Scientist: What kind of surface does this binder cover?

Colleague: A patch of strands and loops on a phage head closure protein from Clostridium, where hydrophobic side chains lie among arginines. The binder is a 66-residue miniprotein that meets it with two helices. All the structures and binding effects here are computed, so they are informed guesses rather than measurements.

Scientist: The target sequence is: MRLKVNPGEFRHPIIIERCSNNEKEVDDDNIPIKRWEVLIEPRAKITNTTGKEFIALLGETSKVTTKFTIRAPRKIKISKKDRILYKDLYYNIKHLNDIMELGILLEIIGEVIE

The starting binder is: DPREQLEFLDELEAAGIKEFIAKMANPDLSKEDRKRIAKIFERIFDGIDDLREIAKERLREEEAAQ

Co-folded model of the target and the binder:
């Protein structure tokens, strides 16, 4: 029996951040300043969520989706309000899945923020 | 050296995750077997997390002493 090497092994450092809003701090246009703070810096397995290019039909979607798989954090619960920073790109978290509901691995579907 | 320790723990974690996935790929595992294996890996990963925190504390102490 031959073990297949998995592409995108758990070698990719990513940063997961949570937004803290201080409503008293605003920019020159009176828009509240958002402060993003690091929650955790796990190593992730990164895979495409589709086998097709992200270029979609014009006028519907152009967002890139990426699947990040990490160890499920024991002390911190990641939510859809958090974001991921990977290789200088930010991703909105669109979905979280506890693989097999075992509390060991967490799949995160991210959409790139353009 | 806390930096070397952190690198080692990262590699150990990656290997542990890979092994967990390989074991869960066995279709013959019962629900009970899956839970038993998950609990073992949970303990392994908890140990790795504890050691990582120790190494991070050492690194912060080194940086603060500079």
């Amino acid at each position: 029996m031959r073990l297949k090497v998995n592409p995108g092994e758990f070698r990719h450092p990513i940063i997961i951040e949570r937004c803290s809003n201080n409503e008293k701090e605003v920019d020159d246009d009176n828009i509240p300043i958002k402060r993003w703070e690091v929650l955790i810096e796990p190593r992730a397995k990164i895979t495409n969520t589709t086998g097709k290019e992200f270029i979609a039909l014009l006028g519907e979607t152009s967002k890139v989706t990426t699947k990040f798989t990490i160890r499920a954090p024991r002390k911190i619960k990641i939510s859809k309000k958090d974001r991921i920073l990977y290789k200088d790109l930010y991703y909105n978290i669109k979905h979280l899945n506890d693989i097999m509901e075992l509390g060991i691995l967490l799949e995160i579907i991210g959409e790139v923020i353009e | 050296d806390p930096r070397e320790q952190l690198e080692f723990l990262d590699e150990l974690e990656a290997a542990g995750i890979k092994e967990f996935i390989a074991k869960m790929a066995n279709p013959d595992l019962s629900k009970e077997d899956r839970k038993r294996i998950a609990k073992i890996f949970e303990r392994i990963f908890d140990g790795i997390d504890d050691l990582r925190e120790i190494a991070k504390e050492r690194l912060r102490e080194e940086e603060a002493a500079q």

How do they fit together?

Colleague: The binder's Ile17, Phe20, Ile21, Met24, Ala38 and Phe45 cover the target's Phe10, Met100, Leu102, Ile104 and Leu105. Acidic binder residues pair with the target's Arg43, Arg71 and Arg74.

Scientist: Call the best design so far the parent. Can a variant with Met24 to Val and Glu42 to Gln out-bind it?

Colleague: Yes, by a wide predicted margin, and it becomes the parent. Val24, on the first helix, keeps methionine's contacts with the target's Met100 and Leu102, and nearby Phe20 now reaches Leu102 too. On the second helix, Gln42 gives up the salt bridge to the target's Arg74 but stays against it, touches Ile104 and hydrogen-bonds to the backbone of Gly103. Unlike a carboxylate, an amide can donate a hydrogen bond, which may suit this loop. The changes come together, so neither can take the credit.

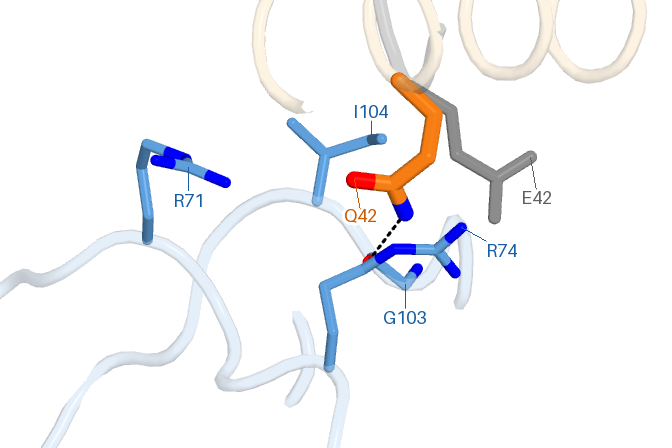
Glu42 to Gln, with the old side chain in gray, the new one in orange and the target's Arg71, Arg74, Gly103 and Ile104 in blue. Throughout, dashed lines are the polar contacts of just the one model drawn; the text follows the consensus of the predictions, so the two can differ.

Scientist: What is the expected outcome of Ala14 to Trp with Ile17 to Phe?

Colleague: Binding is likely much impaired. In the parent's first helix, Ala14 has no steady contact, while Ile17 rests on the target's Phe10, Arg71 and Leu105. Trp14 reaches the target's Arg11 and Lys45, and Phe17 trades Phe10 for Thr69 and Ile70. The binder shifts, and although its Arg34 gains Met100, it loses Asp10's packing against Arg43 and Gln42's hydrogen bond. Together the rings may be too bulky for the original fit.

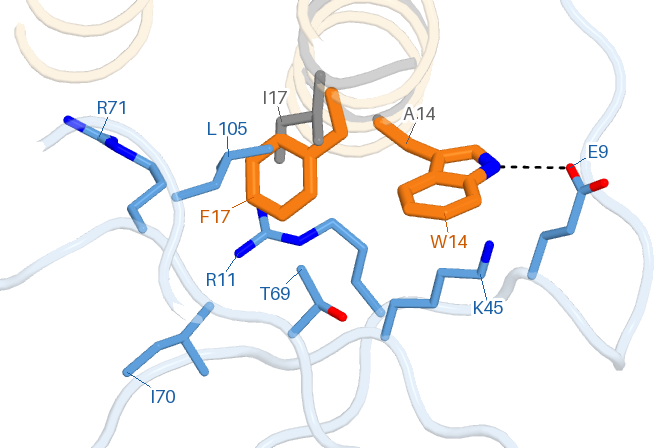
Ala14 to Trp and Ile17 to Phe, with the old binder laid onto the new pose, near the target's Arg11, Lys45, Thr69, Ile70, Arg71 and Leu105.

Scientist: Does Phe45 to Tyr improve binding, or is it a liability?

Colleague: It's a predicted liability. Both rings lie on the second helix against the target's Arg71 and Ile104, so the contacts don't explain the drop. Perhaps the added hydroxyl is costly to accommodate there.

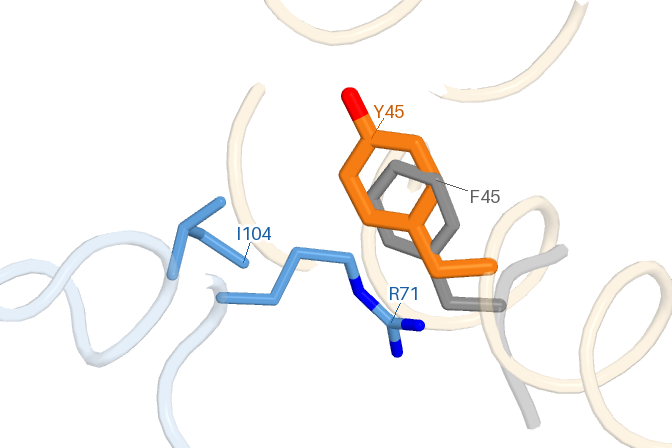
Phe45 to Tyr beside the target's Arg71 and Ile104.

Scientist: Does the Asp49 to Tyr variant outperform the parent?

Colleague: No, it is predicted to underperform badly. Asp49, a turn further along that helix, forms a salt bridge with the target's Arg71, whereas tyrosine finds no lasting partner. The binder's Arg52 also stops sitting close to Arg71, but easing that repulsion apparently cannot make up for the lost charge pair.

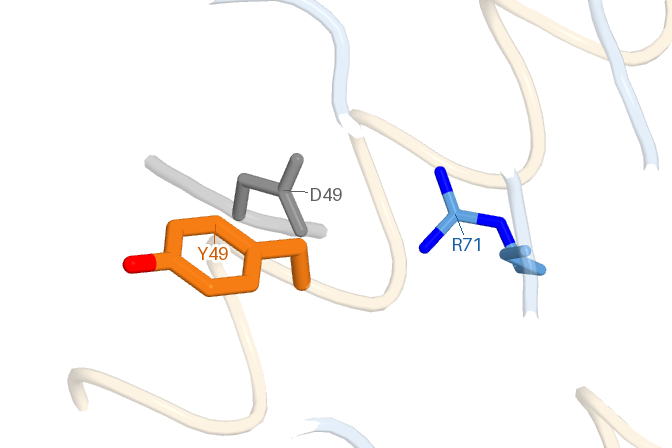
Asp49 to Tyr near the target's Arg71.

Scientist: What happens to binding with Ala14 to Leu?

Colleague: It likely goes up, and this variant becomes the parent, keeping Val24 and Gln42. Leucine reaches the target's Phe10 and Arg11, where alanine made no steady contact, and the binder's Glu11 gains a salt bridge with Arg11. A medium-sized hydrophobic side chain seems to fill spare room. Tryptophan came paired with another change, so its own effect here remains unknown.

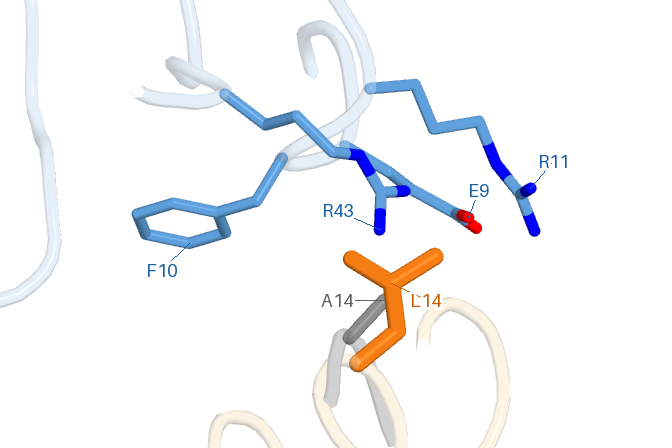
Ala14 to Leu among the target's Glu9, Phe10, Arg11 and Arg43.

Scientist: Can Lys18 to Arg with Lys31 to Arg out-bind this parent?

Colleague: No, the prediction is a tie, so the parent stays. On the first helix, Arg18 makes a salt bridge with the target's Glu9 that lysine lacked. On the second, Lys31 only grazes the target's Glu101, while Arg31 leans on it and hydrogen-bonds to the backbone of Met100 and Glu101. Such polar contacts may gain little over contact with water.

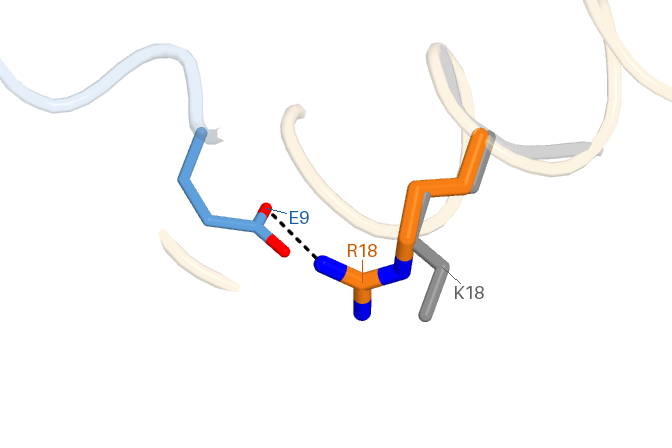
Lys18 to Arg near the target's Glu9.

Scientist: What should we expect from Ala25 to Ser with Arg34 to Lys?

Colleague: Binding is likely comparable to the parent's. Ser25, on the first helix, just brushes the target's Met100, which alanine did not steadily reach. Lys34, on the second, lies against Leu102 as arginine did, so little is altered.

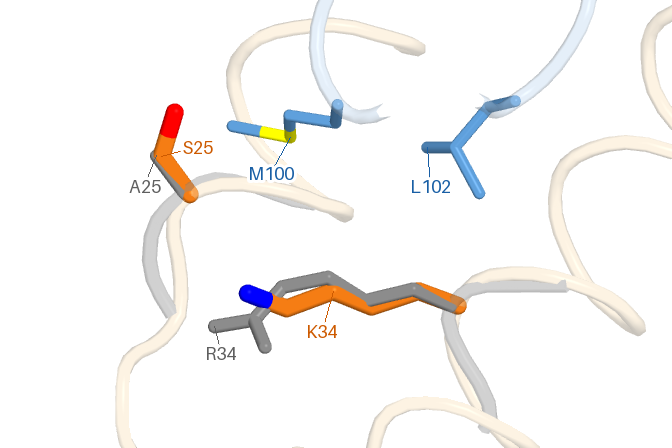
Arg34 to Lys and Ala25 to Ser near the target's Met100 and Leu102.

Scientist: Does Arg34 to Lys alone help or hurt?

Colleague: Neither; it's predicted to be neutral. Both side chains have a long hydrocarbon stem, which is probably what the target's Leu102 uses, whichever charged group sits at the tip.

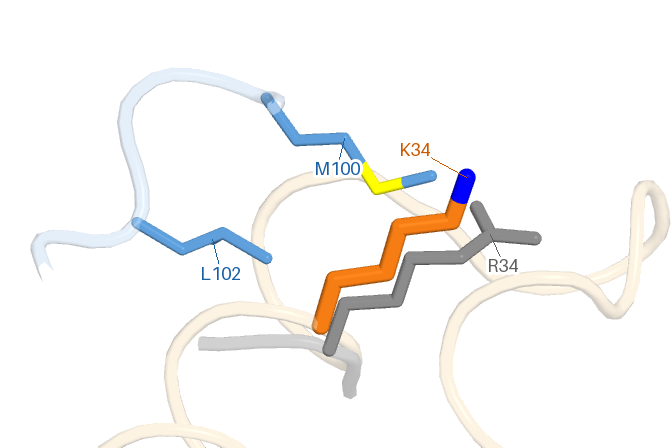
Arg34 to Lys beside the target's Met100 and Leu102.

Scientist: Does Lys31 to Arg by itself outperform the parent?

Colleague: No, they are expected to perform alike. Arginine again replaces a glancing touch with packing against the target's Glu101 and hydrogen bonds to the Met100 and Glu101 backbone. A richer set of contacts need not mean stronger predicted binding.

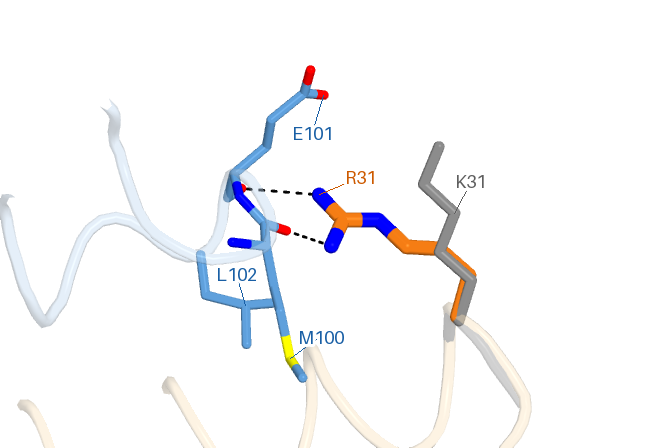
Lys31 to Arg beside the target's Met100, Glu101 and Leu102.

Scientist: What happens with Asp10 to Ala and Ile21 to Asn?

Colleague: Binding likely goes down. Both sit on the first helix. Ala10 still touches the target's Arg43 but cannot form aspartate's salt bridge, and polar Asn21 hardly reaches Leu105, which isoleucine covered. Either loss, or both, could be responsible.

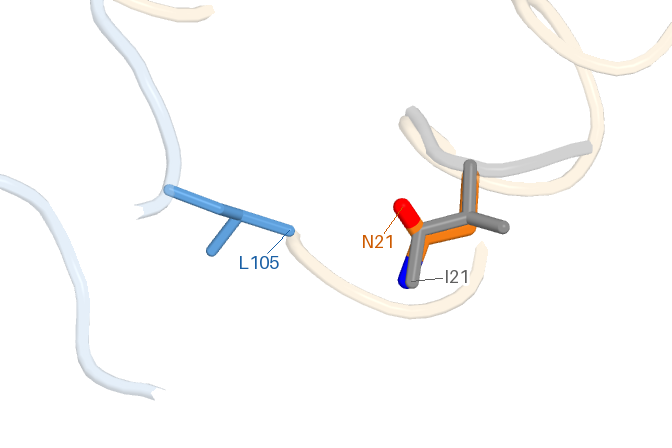
Ile21 to Asn near the target's Leu105.

Scientist: Can Gly47 to Val with Ile54 to Lys beat the parent?

Colleague: No, they tie in the prediction. Neither of these second-helix positions holds a contact with the target before or after, which probably explains the tolerance.

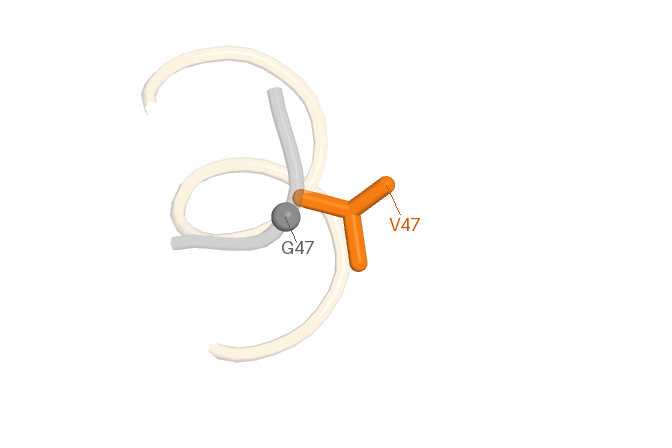
Gly47 to Val, with no target residue close enough to be drawn.

Scientist: What is the expected outcome of Ala25 to Ser alone?

Colleague: Likely comparable to the parent. Serine again skims the target's Met100, a touch that seems too light to matter.

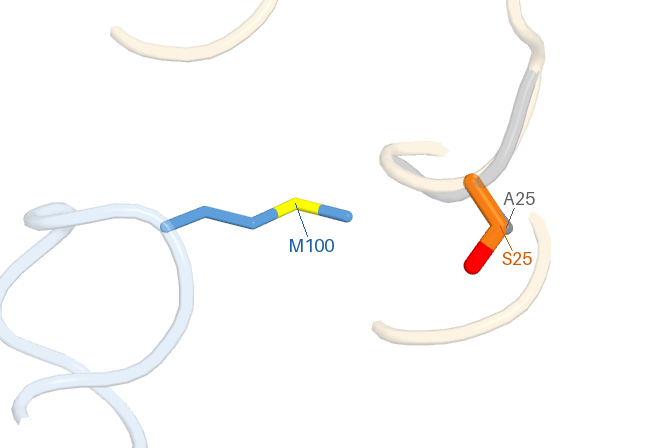
Ala25 to Ser near the target's Met100, with the old binder laid onto the new pose.

Scientist: Is Glu11 to Lys with Phe45 to Leu an improvement or a liability?

Colleague: A liability, as modelled. Lys11 loses the salt bridge with the target's Arg11. Leu45 keeps Arg71 but lets go of Ile104, which the binder's Phe41 picks up. Along the first helix, Glu13 and Ile17 no longer nestle against Arg71, and Leu14 leaves Arg11. The reversed charge and the smaller side chain could each be loosening the fit.

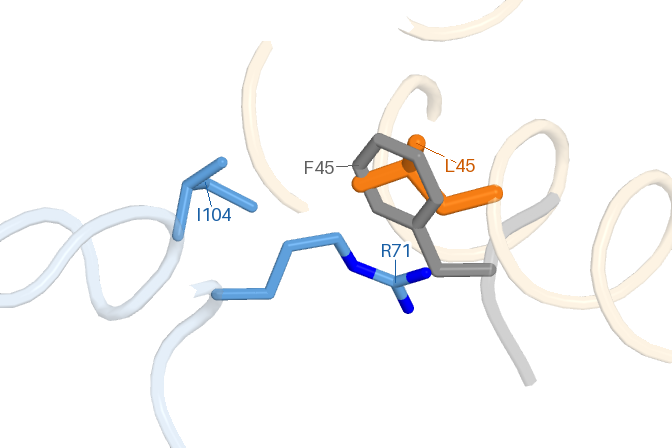
Phe45 to Leu near the target's Arg71 and Ile104.

Scientist: Does Leu14 to Met with Arg34 to Thr outperform the parent?

Colleague: No, it is predicted to underperform. Met14 keeps the target's Phe10 and Arg11 and adds Glu9. Thr34 still touches Leu102, but the binder's Val24 loses its hold on that residue. Short, branched threonine may support this loop less well than a long stem, though flexible methionine could also be the cost.

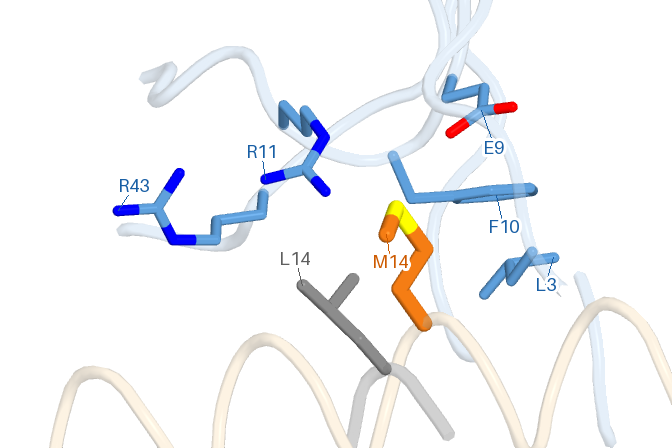
Leu14 to Met among the target's Leu3, Glu9, Phe10, Arg11 and Arg43.

Scientist: What happens to binding with Arg34 to Ile and Ala38 to Ser?

Colleague: It likely falls sharply. Ile34 adds the target's Met100 to its Leu102 contact, but Ser38, a helical turn away, keeps only Ile104 where alanine also touched Leu102. On the other helix, Ile17 loses Leu105, Phe20 loses Leu102 and Val24 loses Met100. Branching at position 34 or a hydroxyl at 38 may unsettle the whole hydrophobic patch; this variant cannot separate them.

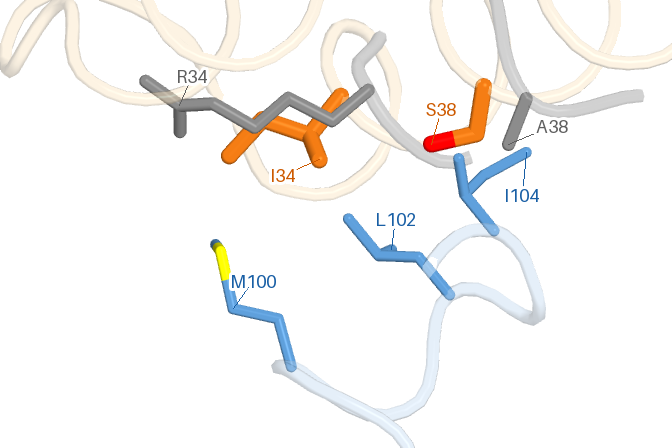
Arg34 to Ile and Ala38 to Ser beside the target's Met100, Leu102 and Ile104.

Scientist: Can the Phe45 to Glu variant out-bind the parent?

Colleague: No, it is predicted to fall far short. The binder can't be placed reliably, so its contacts are unknown. Glutamate might seem a natural partner for the target's Arg71, but it removes the ring that covered both Arg71 and Ile104. With the tyrosine and leucine variants, this suggests the site prefers a large, wholly nonpolar side chain.

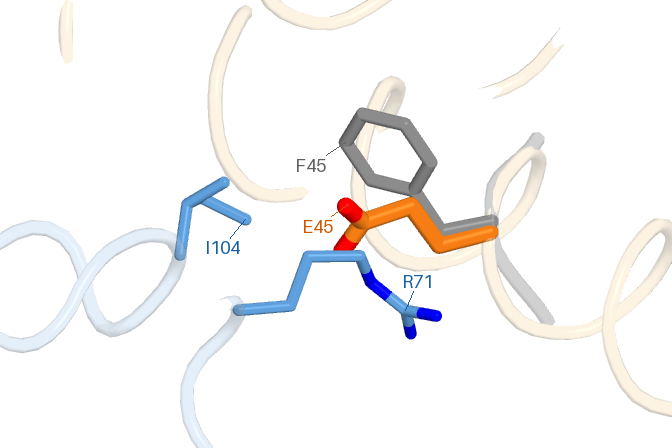
Phe45 to Glu near the target's Arg71 and Ile104, with the variant laid onto the parent's pose.

Scientist: Which design comes out best overall?

Colleague: The one carrying Ala14 to Leu, Met24 to Val and Glu42 to Gln. It is predicted to bind far better than the start, with a confidently modelled interface.

Its sequence is: DPREQLEFLDELELAGIKEFIAKVANPDLSKEDRKRIAKIFQRIFDGIDDLREIAKERLREEEAAQ

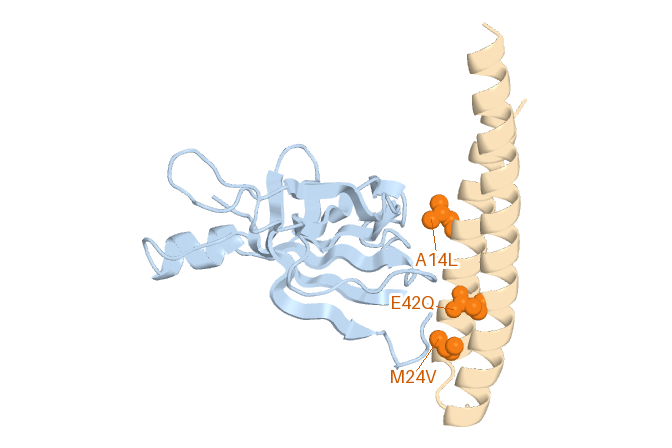
The whole final complex, with the target in pale blue, the binder in pale orange and the side chains that differ from the start as orange spheres.

Scientist: So what does this target want from a binder?

Colleague: The predictions favor close hydrophobic cover bordered by acidic residues. The binder's Leu14 and Ile17 cover the target's Phe10, while Phe20, Ile21, Val24 and Ala38 meet the stretch from Met100 to Leu105, and Phe45 spans Arg71 and Ile104. Position 34 accepts long-stemmed arginine or lysine. Gln42, favored together with Val24, offers an amide to the Gly103 backbone.

For charge, Asp49 facing the target's Arg71 has the clearest support. The binder's Asp10, Glu11, Glu13 and Asp46 pair with Arg43, Arg11, Arg71 and Arg74 respectively, though none is tested alone.

The predictions argue against replacing Phe45 or Asp49 and against paired large rings at 14 and 17. Less certainly, they disfavor polar residues at 21 or 38 and short branched ones at 34. Extra polar contacts from positions 18, 25 and 31 bring no predicted gain.